Designing a nanobody against a nuclear transport factor 2 family protein

The target was a nuclear transport factor 2 family protein from Paracoccus.

Target sequence: MQIFLKDSHAYPGCRADLPGDPPAAGTDVVLSFADGIEAPGRLSPTAEGLRLVIASYRTAAGTPIAPKAWLLRRDDAGWKIAARLPDPA

Starting nanobody, numbered sequentially along the chain: QVQLVESGGRLVQTGGSLRLSCAASGDTFSIILVGWFRQAPGKEREFVAAILRRSGITYYADSVAGRFTISRDNAKNTVALQMNSLKPEDTAIYYCAATVEDSENGEYAYWGQGTQVTVSS

Co-folded model of the target and the binder:
């Protein structure tokens, strides 16, 4: 199951393959970006949904991107973005 | 639709304390995350603190961790920011903002008008 994550300020975002069911514990995922770069991410269950953190990475052009975090929620149609969380430290 | 109104901003001395309040109205059950942001003159707006409405999980910027406490009262539809050990660099307009279930990309969709906090030496 894929979800498209988008930065609101013109960053094209990335794709992540999410499990069909909510994981019971933290799990690693790979995030794929439009420029062909892959970055590690981590899914962590919370009381309000699934927290996705994307680690820092560099774009193919060499631009550094700071870590990002989202809250995801599951409905009948699949996973969706529920909230942009504050950037991790 | 959600409306947010901040209150409680005023002049305080260095080392003092102040409590800001954010009152939410409208479709308040749709609110997922409430955040406080601040903007000093000539600076970009910066994140201060946030709280998930349902669980109460909190987030803090490093610059305020240990000094500020965010809390919510779901019965009153309010979120508060308790600010202790205030410093002149905390001087700013403080904004309350919220994400809701239908927010595009989970971004903060609703913003208050802001409340001025001034910390004098």
């Amino acid at each position: 199951m894929q979800i498209f994550l988008k930065d609101s300020h013109a960053y094209p975002g990335c794709r992540a393959d999410l499990p069909g069911d909510p994981p019971a514990a933290g799990t690693d995922v790979v995030l794929s970006f439009a420029d062909g770069i892959e970055a590690p991410g981590r899914l962590s269950p919370t009381a309000e949904g699934l927290r996705l953190v994307i680690a820092s990475y560099r774009t193919a052009a060499g631009t550094p991107i700071a870590p990002k975090a989202w809250l995801l929620r599951r409905d009948d149609a699949g996973w969706k973005i529920a909230a942009r969380l504050p950037d991790p430290a | 639709q959600v409306q947010l109104v901040e209150s409680g901003g005023r002049l305080v001395q260095t080392g003092g304390s102040l409590r800001l309040s954010c009152a939410a109205s409208g479709d308040t059950f749709s609110i997922i995350l409430v955040g406080w942001f601040r903007q000093a003159p000539g600076k970009e707006r910066e994140f201060v603190a946030a709280i998930l409405r349902r669980s109460g999980i909190t987030y803090y910027a490093d610059s305020v961790a240990g000094r500020f406490t965010i809390s919510r009262d779901n019965a009153k539809n309010t979120v508060a920011l308790q600010m202790n050990s205030l410093k002149p660099e905390d001087t700013a307009i403080y904004y309350c903002a919220a994400t809701v279930e239908d927010s595009e990309n989970g971004e903060y969709a609703y913003w208050g008008q802001g409340t001025q906090v001034t910390v004098s030496s």

All structures and outcomes here were computed by a predictive model, not measured.

The first step was L33Y in the binder's CDR1, where leucine lay against the target's L85 and P86. Should the binder carry L33Y, its affinity was predicted to rise, so the variant became the parent sequence. Tyrosine kept that packing and added a hydrogen bond to the backbone of target R84, although framework residue F47 lost contact with P86. The broad ring probably covered this nonpolar patch better.

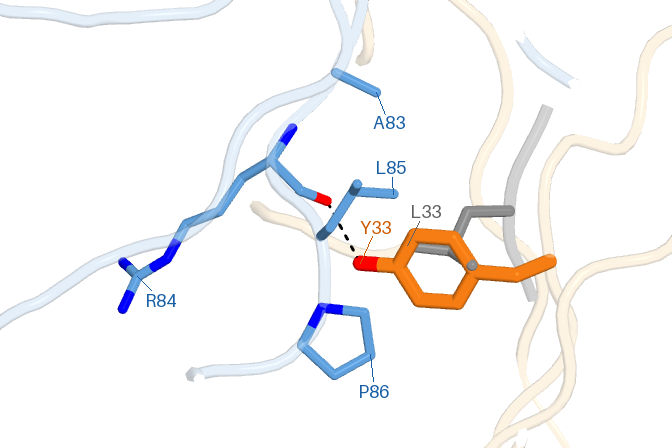
L33Y beside target residues A83 to P86, with the old side chain gray, the new one orange and the target's residues blue. Only one of the repeated predictions is pictured each time, with dashes for its possible hydrogen bonds; a bond that most other predictions lack is treated as absent in the text.

Y33N then exchanged that ring, with its hold on target R84, L85 and P86, for a small amide. The modelled interface was much less stable, and Y33 stayed. Asparagine reached only P86. Binder A50 also came against that proline, but binder R54 stopped packing on target A47. A short polar side chain seemed a poor cover for the patch.

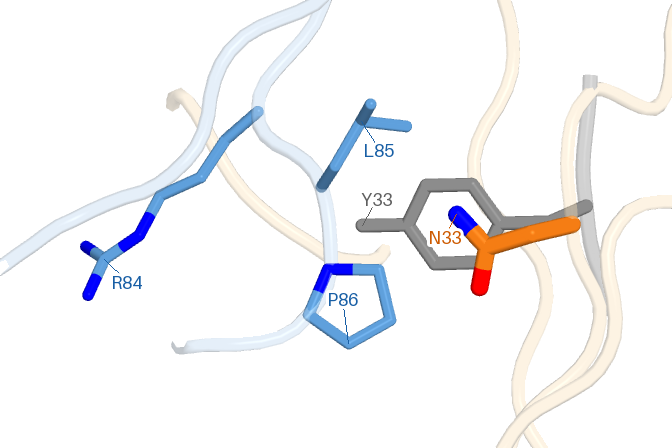
Y33N with target R84, L85 and P86.

In CDR2, Y59F removed the hydroxyl from a tyrosine resting on target P86. The variant's predicted affinity was roughly maintained, and the parent sequence was retained. Phenylalanine met the same proline, suggesting that the hydroxyl contributed little.

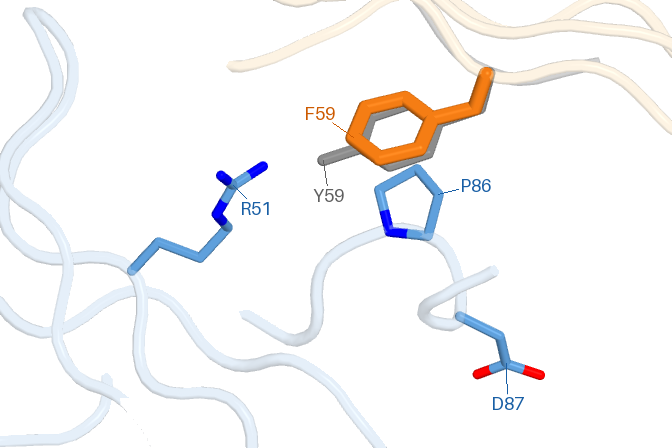
Y59F with target R51, P86 and D87.

The next substitution was D102Y in CDR3. The aspartate formed a salt bridge with target K80, and its backbone was hydrogen-bonded to that of target A82. With tyrosine here, affinity was expected to rise, and the change was carried forward. The backbone bond survived, while the salt bridge gave way to packing against target P12 and G13. Proline and glycine offer a ring a close approach, which was apparently worth more than the charge pair.

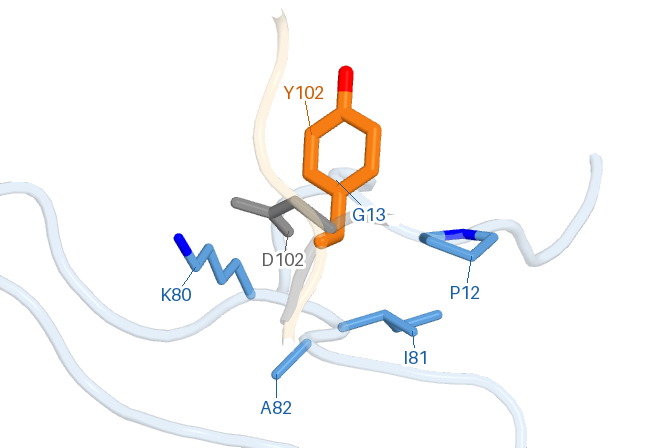
D102Y with target P12, G13, K80 and A82.

I32Y enlarged a CDR1 residue that touched the target's L71. The computed interface was far less stable, so isoleucine remained. The model could not place this variant reliably, which left no new contacts to examine. Tyrosine may have been too bulky for the space beside L71.

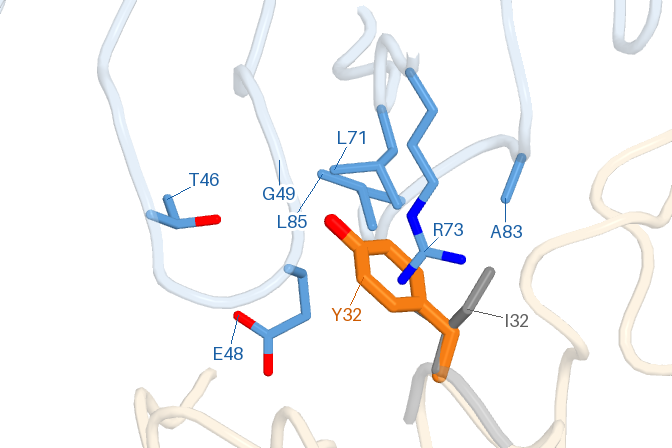
I32Y overlaid on the parent's pose, near target L71, R73 and L85.

In CDR3, E101Y replaced a glutamate that formed salt bridges with target R73 and K80 and lay against A82. Predicted affinity decreased sharply, and the substitution was dropped. No dependable binding arrangement emerged. Facing basic residues, this position probably needed the negative charge that tyrosine lacks.

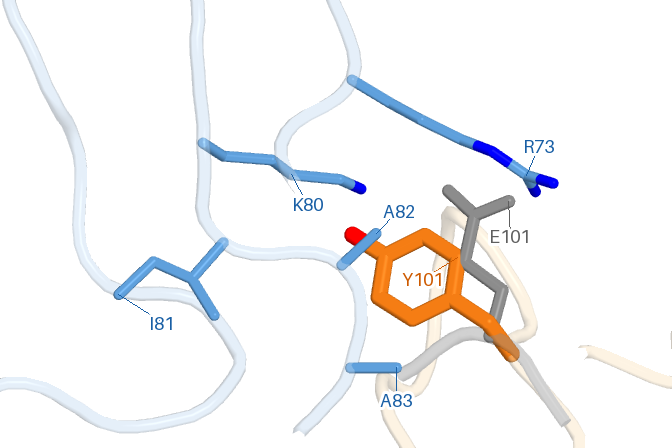
E101Y superimposed on the parent's pose, near target R73, K80 and A82.

L52P put proline into CDR2, in place of a leucine that leaned on target E48. Binding was expected to weaken greatly, and the parent sequence stood. The variant's position on the target was uncertain. Proline has less reach than leucine and restricts the backbone, so it may have both removed packing and distorted the loop.

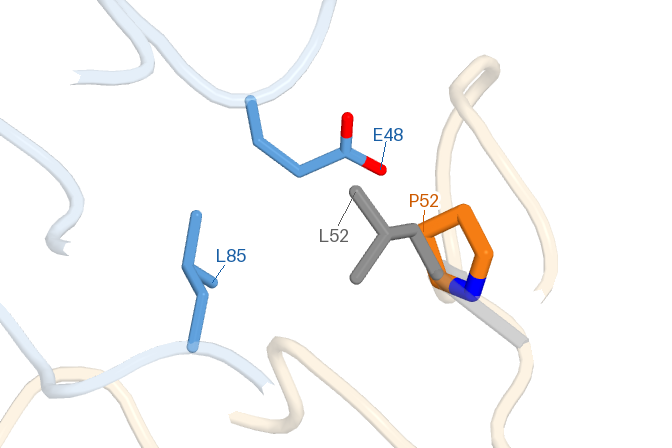
L52P laid onto the parent's pose, with target E48 and L85.

The following step combined R54I, I57E and Y59F in CDR2 with G106N in CDR3. Binder R54 packed against target A47 and E48, hydrogen-bonding to the backbone of A47 and, through its own backbone, to E48. Binder I57 touched target T46, Y59 touched P86, and G106 had no consistent partner. The modelled interface became more stable, and all four substitutions entered the parent sequence.

I54 kept the packing and the bond to E48 but lost the bond to A47. E57 gained a salt bridge with target R51, F59 stayed on P86, and N106 still made no lasting contact. The salt bridge may have helped, as may removing an arginine that had sat near the like charge of target R73 in the starting design. No single substitution could be credited, though Y59F alone had been about neutral.

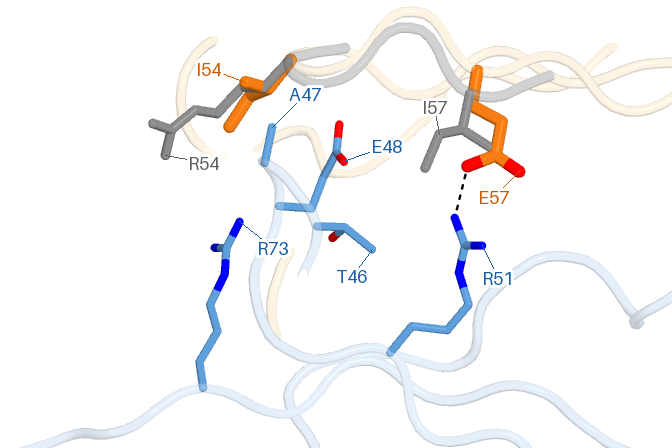
R54I and I57E with target T46, A47, E48, R51 and R73.

I54Y next placed a ring where isoleucine nestled against target A47 and E48. The variant's computed affinity decreased greatly, and I54 was kept. Tyrosine preserved the backbone hydrogen bond to E48 but lost the packing on both residues. Its rigid ring probably could not settle against this loop as an aliphatic chain could.

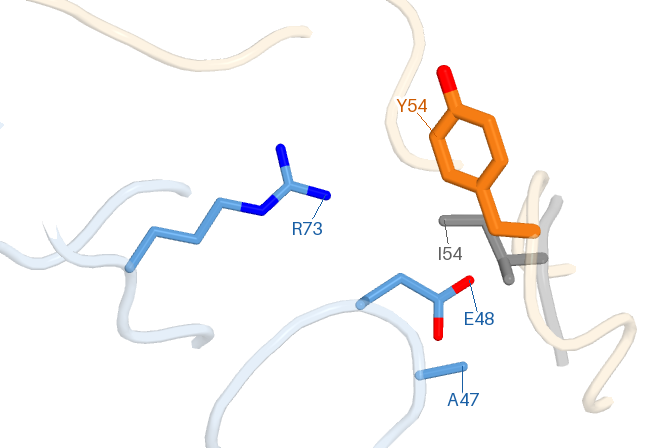
I54Y with target A47, E48 and R73.

Another step joined L52N, S55R, T99Y and Y102H. Binder L52 packed on target E48, and S55 hydrogen-bonded to E48 through both backbone and side chain. Binder T99 only grazed target A83 and R84, while Y102 covered P12, G13 and A82 and shared a backbone bond with A82. Should the binder carry this set, its affinity was predicted to fall steeply, so none was adopted. The model found no convincing placement, and with CDR2 and CDR3 altered together, this step could not show which change was responsible.

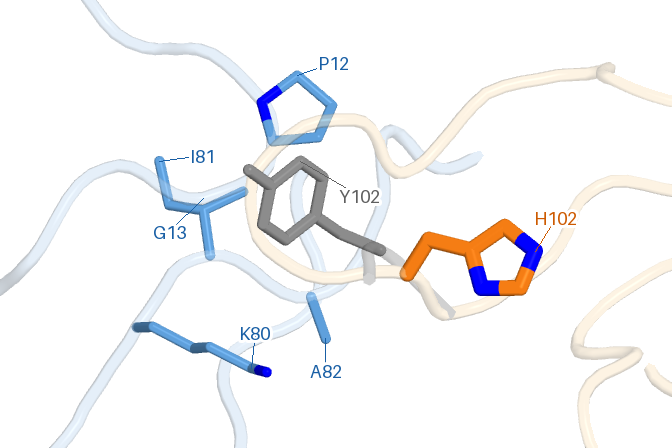
Y102H overlaid on the parent's pose, with target P12, G13, K80 and A82.

T99V swapped a hydroxyl for a methyl group at the CDR3 position that brushed target A83 and R84. The predicted interface was more stable, and V99 joined the parent sequence. Valine touched those residues just as lightly, and binder Y33 lost its hydrogen bond to R84, so the contacts did not explain the gain. The result did suggest that this bond was dispensable.

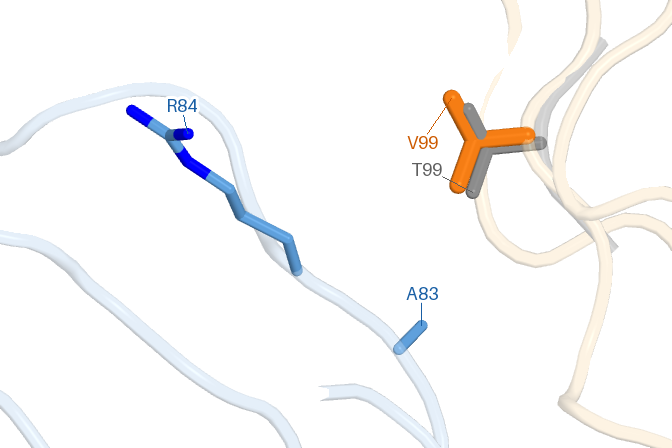
T99V with target A83 and R84.

L52N was then tested alone, replacing the binder leucine beside target E48. Predicted affinity decreased markedly, and L52 stayed. The variant could not be positioned with confidence, so this substitution might by itself have accounted for the earlier combined result. Since neither proline nor asparagine served here, leucine's nonpolar bulk seemed to matter, even next to a charged residue.

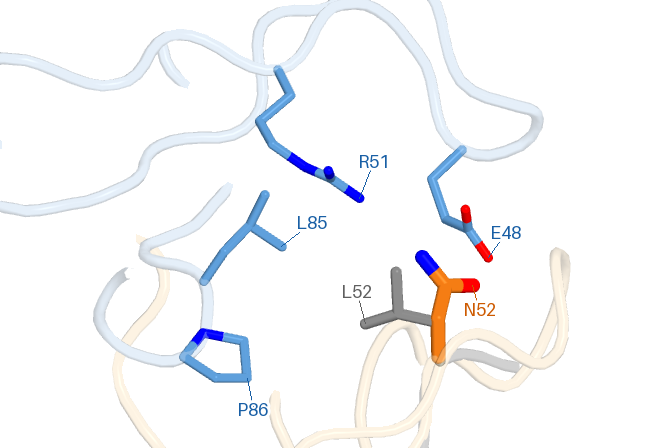
L52N superimposed on the parent's pose, with target E48, R51, L85 and P86.

Y108F took the hydroxyl from a CDR3 tyrosine lying against target P12. Affinity was expected to hold about steady, and the parent sequence kept its tyrosine. Phenylalanine rested on P12 as well, implying that here, as at binder position 59, the ring supplied the useful contact.

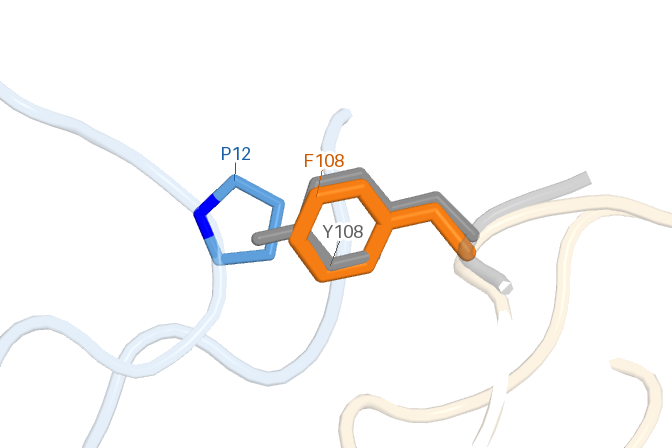
Y108F with target P12.

Y33M put a flexible chain in place of the binder ring on target L85 and P86. The modelled interface was much less stable, and the substitution was set aside. Methionine still packed on both residues, but binder Y102 lost its contacts with target P12 and G13 and its backbone bond to A82. The ring at 33 may therefore have helped hold the nanobody at an angle that let CDR3 engage.

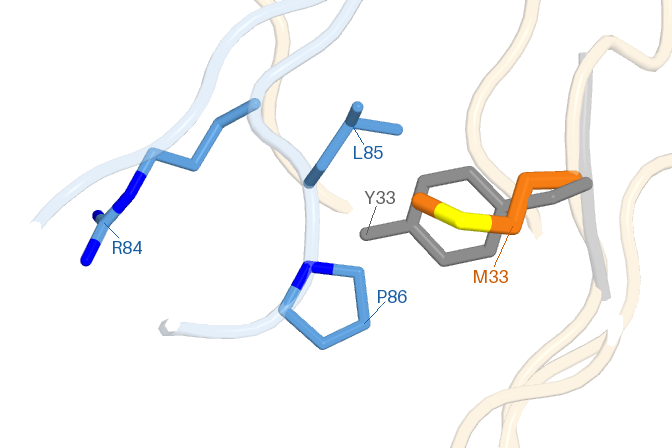
Y33M with target R84, L85 and P86, the parent binder laid onto the variant's pose.

I32Y was tried again in the updated parent sequence, whose isoleucine still touched target L71. The variant's computed affinity decreased sharply, and I32 was retained. Once more there was no trustworthy placement, consistent with a site too tight for tyrosine in either background.

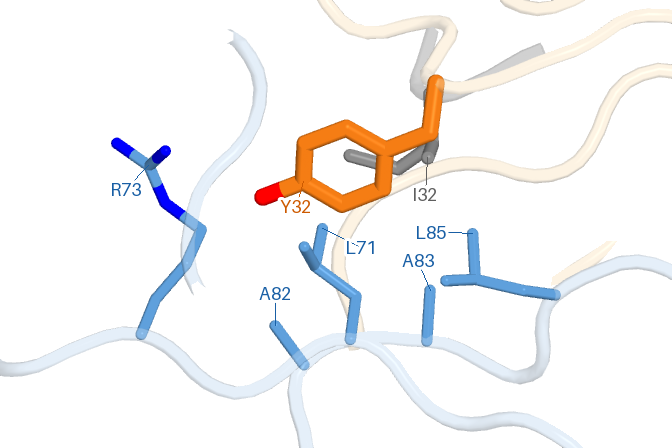
I32Y with target L71, R73, A82, A83 and L85.

Y33L restored the starting residue where the binder's tyrosine covered target L85 and P86. With leucine back, affinity was predicted to fall a long way, so tyrosine stayed. Leucine only skimmed target R84, L85 and P86. Binder Y102 also lost its packing on target A82, and Y108 left P12. As with methionine, being nonpolar seemed insufficient without the ring's breadth and rigidity.

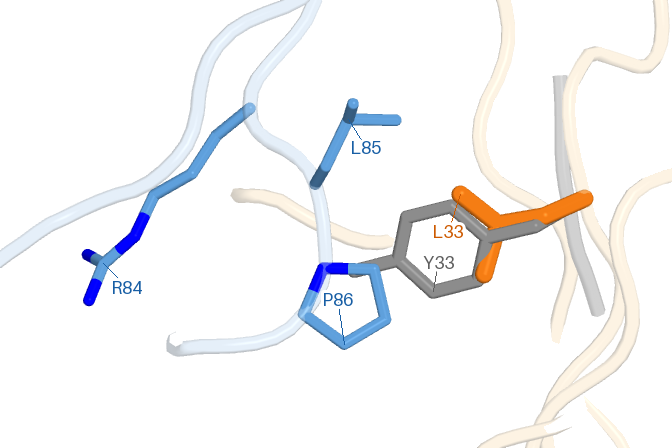
Y33L with target R84, L85 and P86.

S55P altered the CDR2 serine whose backbone and side chain both hydrogen-bonded to target E48. The computed interface was far less stable, and serine was kept. The model gave no reliable arrangement for the complex. Proline has neither a backbone NH nor a hydroxyl to offer a glutamate, which probably explained the loss, perhaps along with strain in the loop.

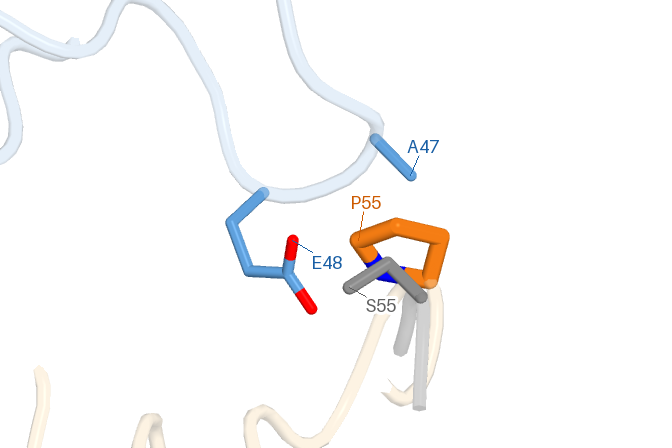
S55P laid onto the parent's pose, with target A47 and E48.

Y33L, I54R, E57G and F59Y were then made together. In the parent sequence, Y33 packed on target L85 and P86, I54 on A47 and E48, and F59 on P86, while E57 paired with R51. Predicted affinity decreased greatly, and the set was discarded.

L33 reached only P86. R54 kept its packing and backbone bond at E48 but left A47 and brought its positive charge close to target R73. G57 had no stable contact, and Y59 remained on P86. In CDR3, E107 gained a salt bridge with target R84, but Y102 and Y108 came away from P12, and Y102 from G13 too. Y33L had been costly alone, and the repulsion and lost R51 pairing may have added to the damage.

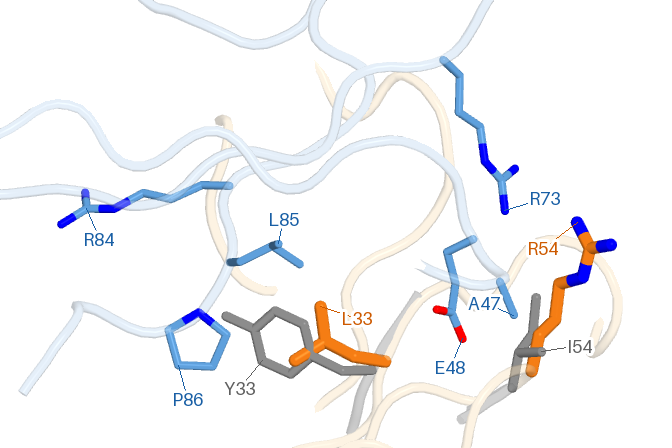
I54R and Y33L with target A47, E48, R73, R84, L85 and P86.

E101Y was revisited with the binder's glutamate now packing on target R73 and A82 and forming a salt bridge with R73. Binding was expected to weaken substantially, and E101 remained. This time the contacts could be read: tyrosine packed on target L71 and R73 and hydrogen-bonded to R73. These neutral interactions apparently could not replace the salt bridge and the contact with A82.

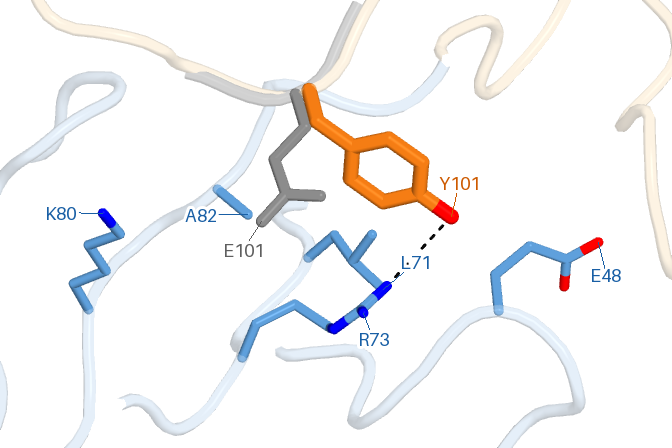
E101Y with target L71, R73, K80 and A82.

The best design overall was the parent sequence established by T99V, carrying L33Y, R54I, I57E, Y59F, T99V, D102Y and G106N. Its interface was modelled with confidence, and its predicted binding was far better than that of the starting nanobody.

Final sequence: QVQLVESGGRLVQTGGSLRLSCAASGDTFSIIYVGWFRQAPGKEREFVAAILRISGETFYADSVAGRFTISRDNAKNTVALQMNSLKPEDTAIYYCAAVVEYSENNEYAYWGQGTQVTVSS

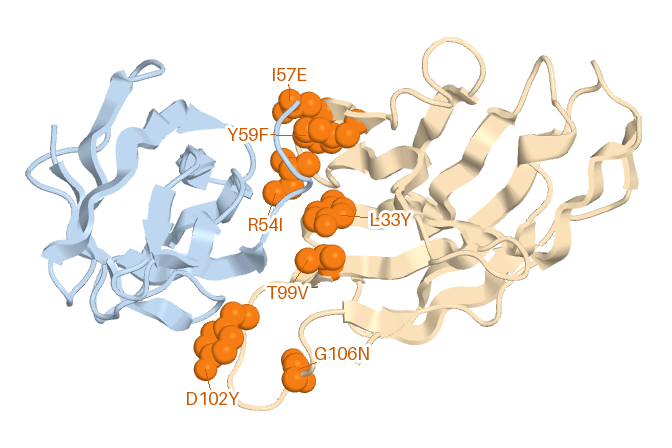
The final complex, with the target pale blue, the binder pale orange and the side chains that differ from the start shown as orange spheres.

Taken together, the predictions favored aromatic rings against the target's prolines: binder Y33 on L85 and P86, Y102 on P12 and G13 with its backbone bonded to A82, and either tyrosine or phenylalanine at 59 and 108. They favored aliphatic side chains elsewhere, with binder I32 against target L71, L52 against E48 and I54 against A47 and E48, and they preferred valine to threonine at 99 for unclear reasons. The favored polar contacts were binder S55 with target E48, binder E101 with target R73 and, less certainly because it was never tested alone, binder E57 with target R51.

The predictions argued against tyrosine at binder positions 32, 54 and 101, proline at 52 or 55, asparagine at 52, and leucine, methionine or asparagine at 33. A positive charge at binder position 54, close to target R73, also looked worth avoiding, though that evidence came only from combined substitutions.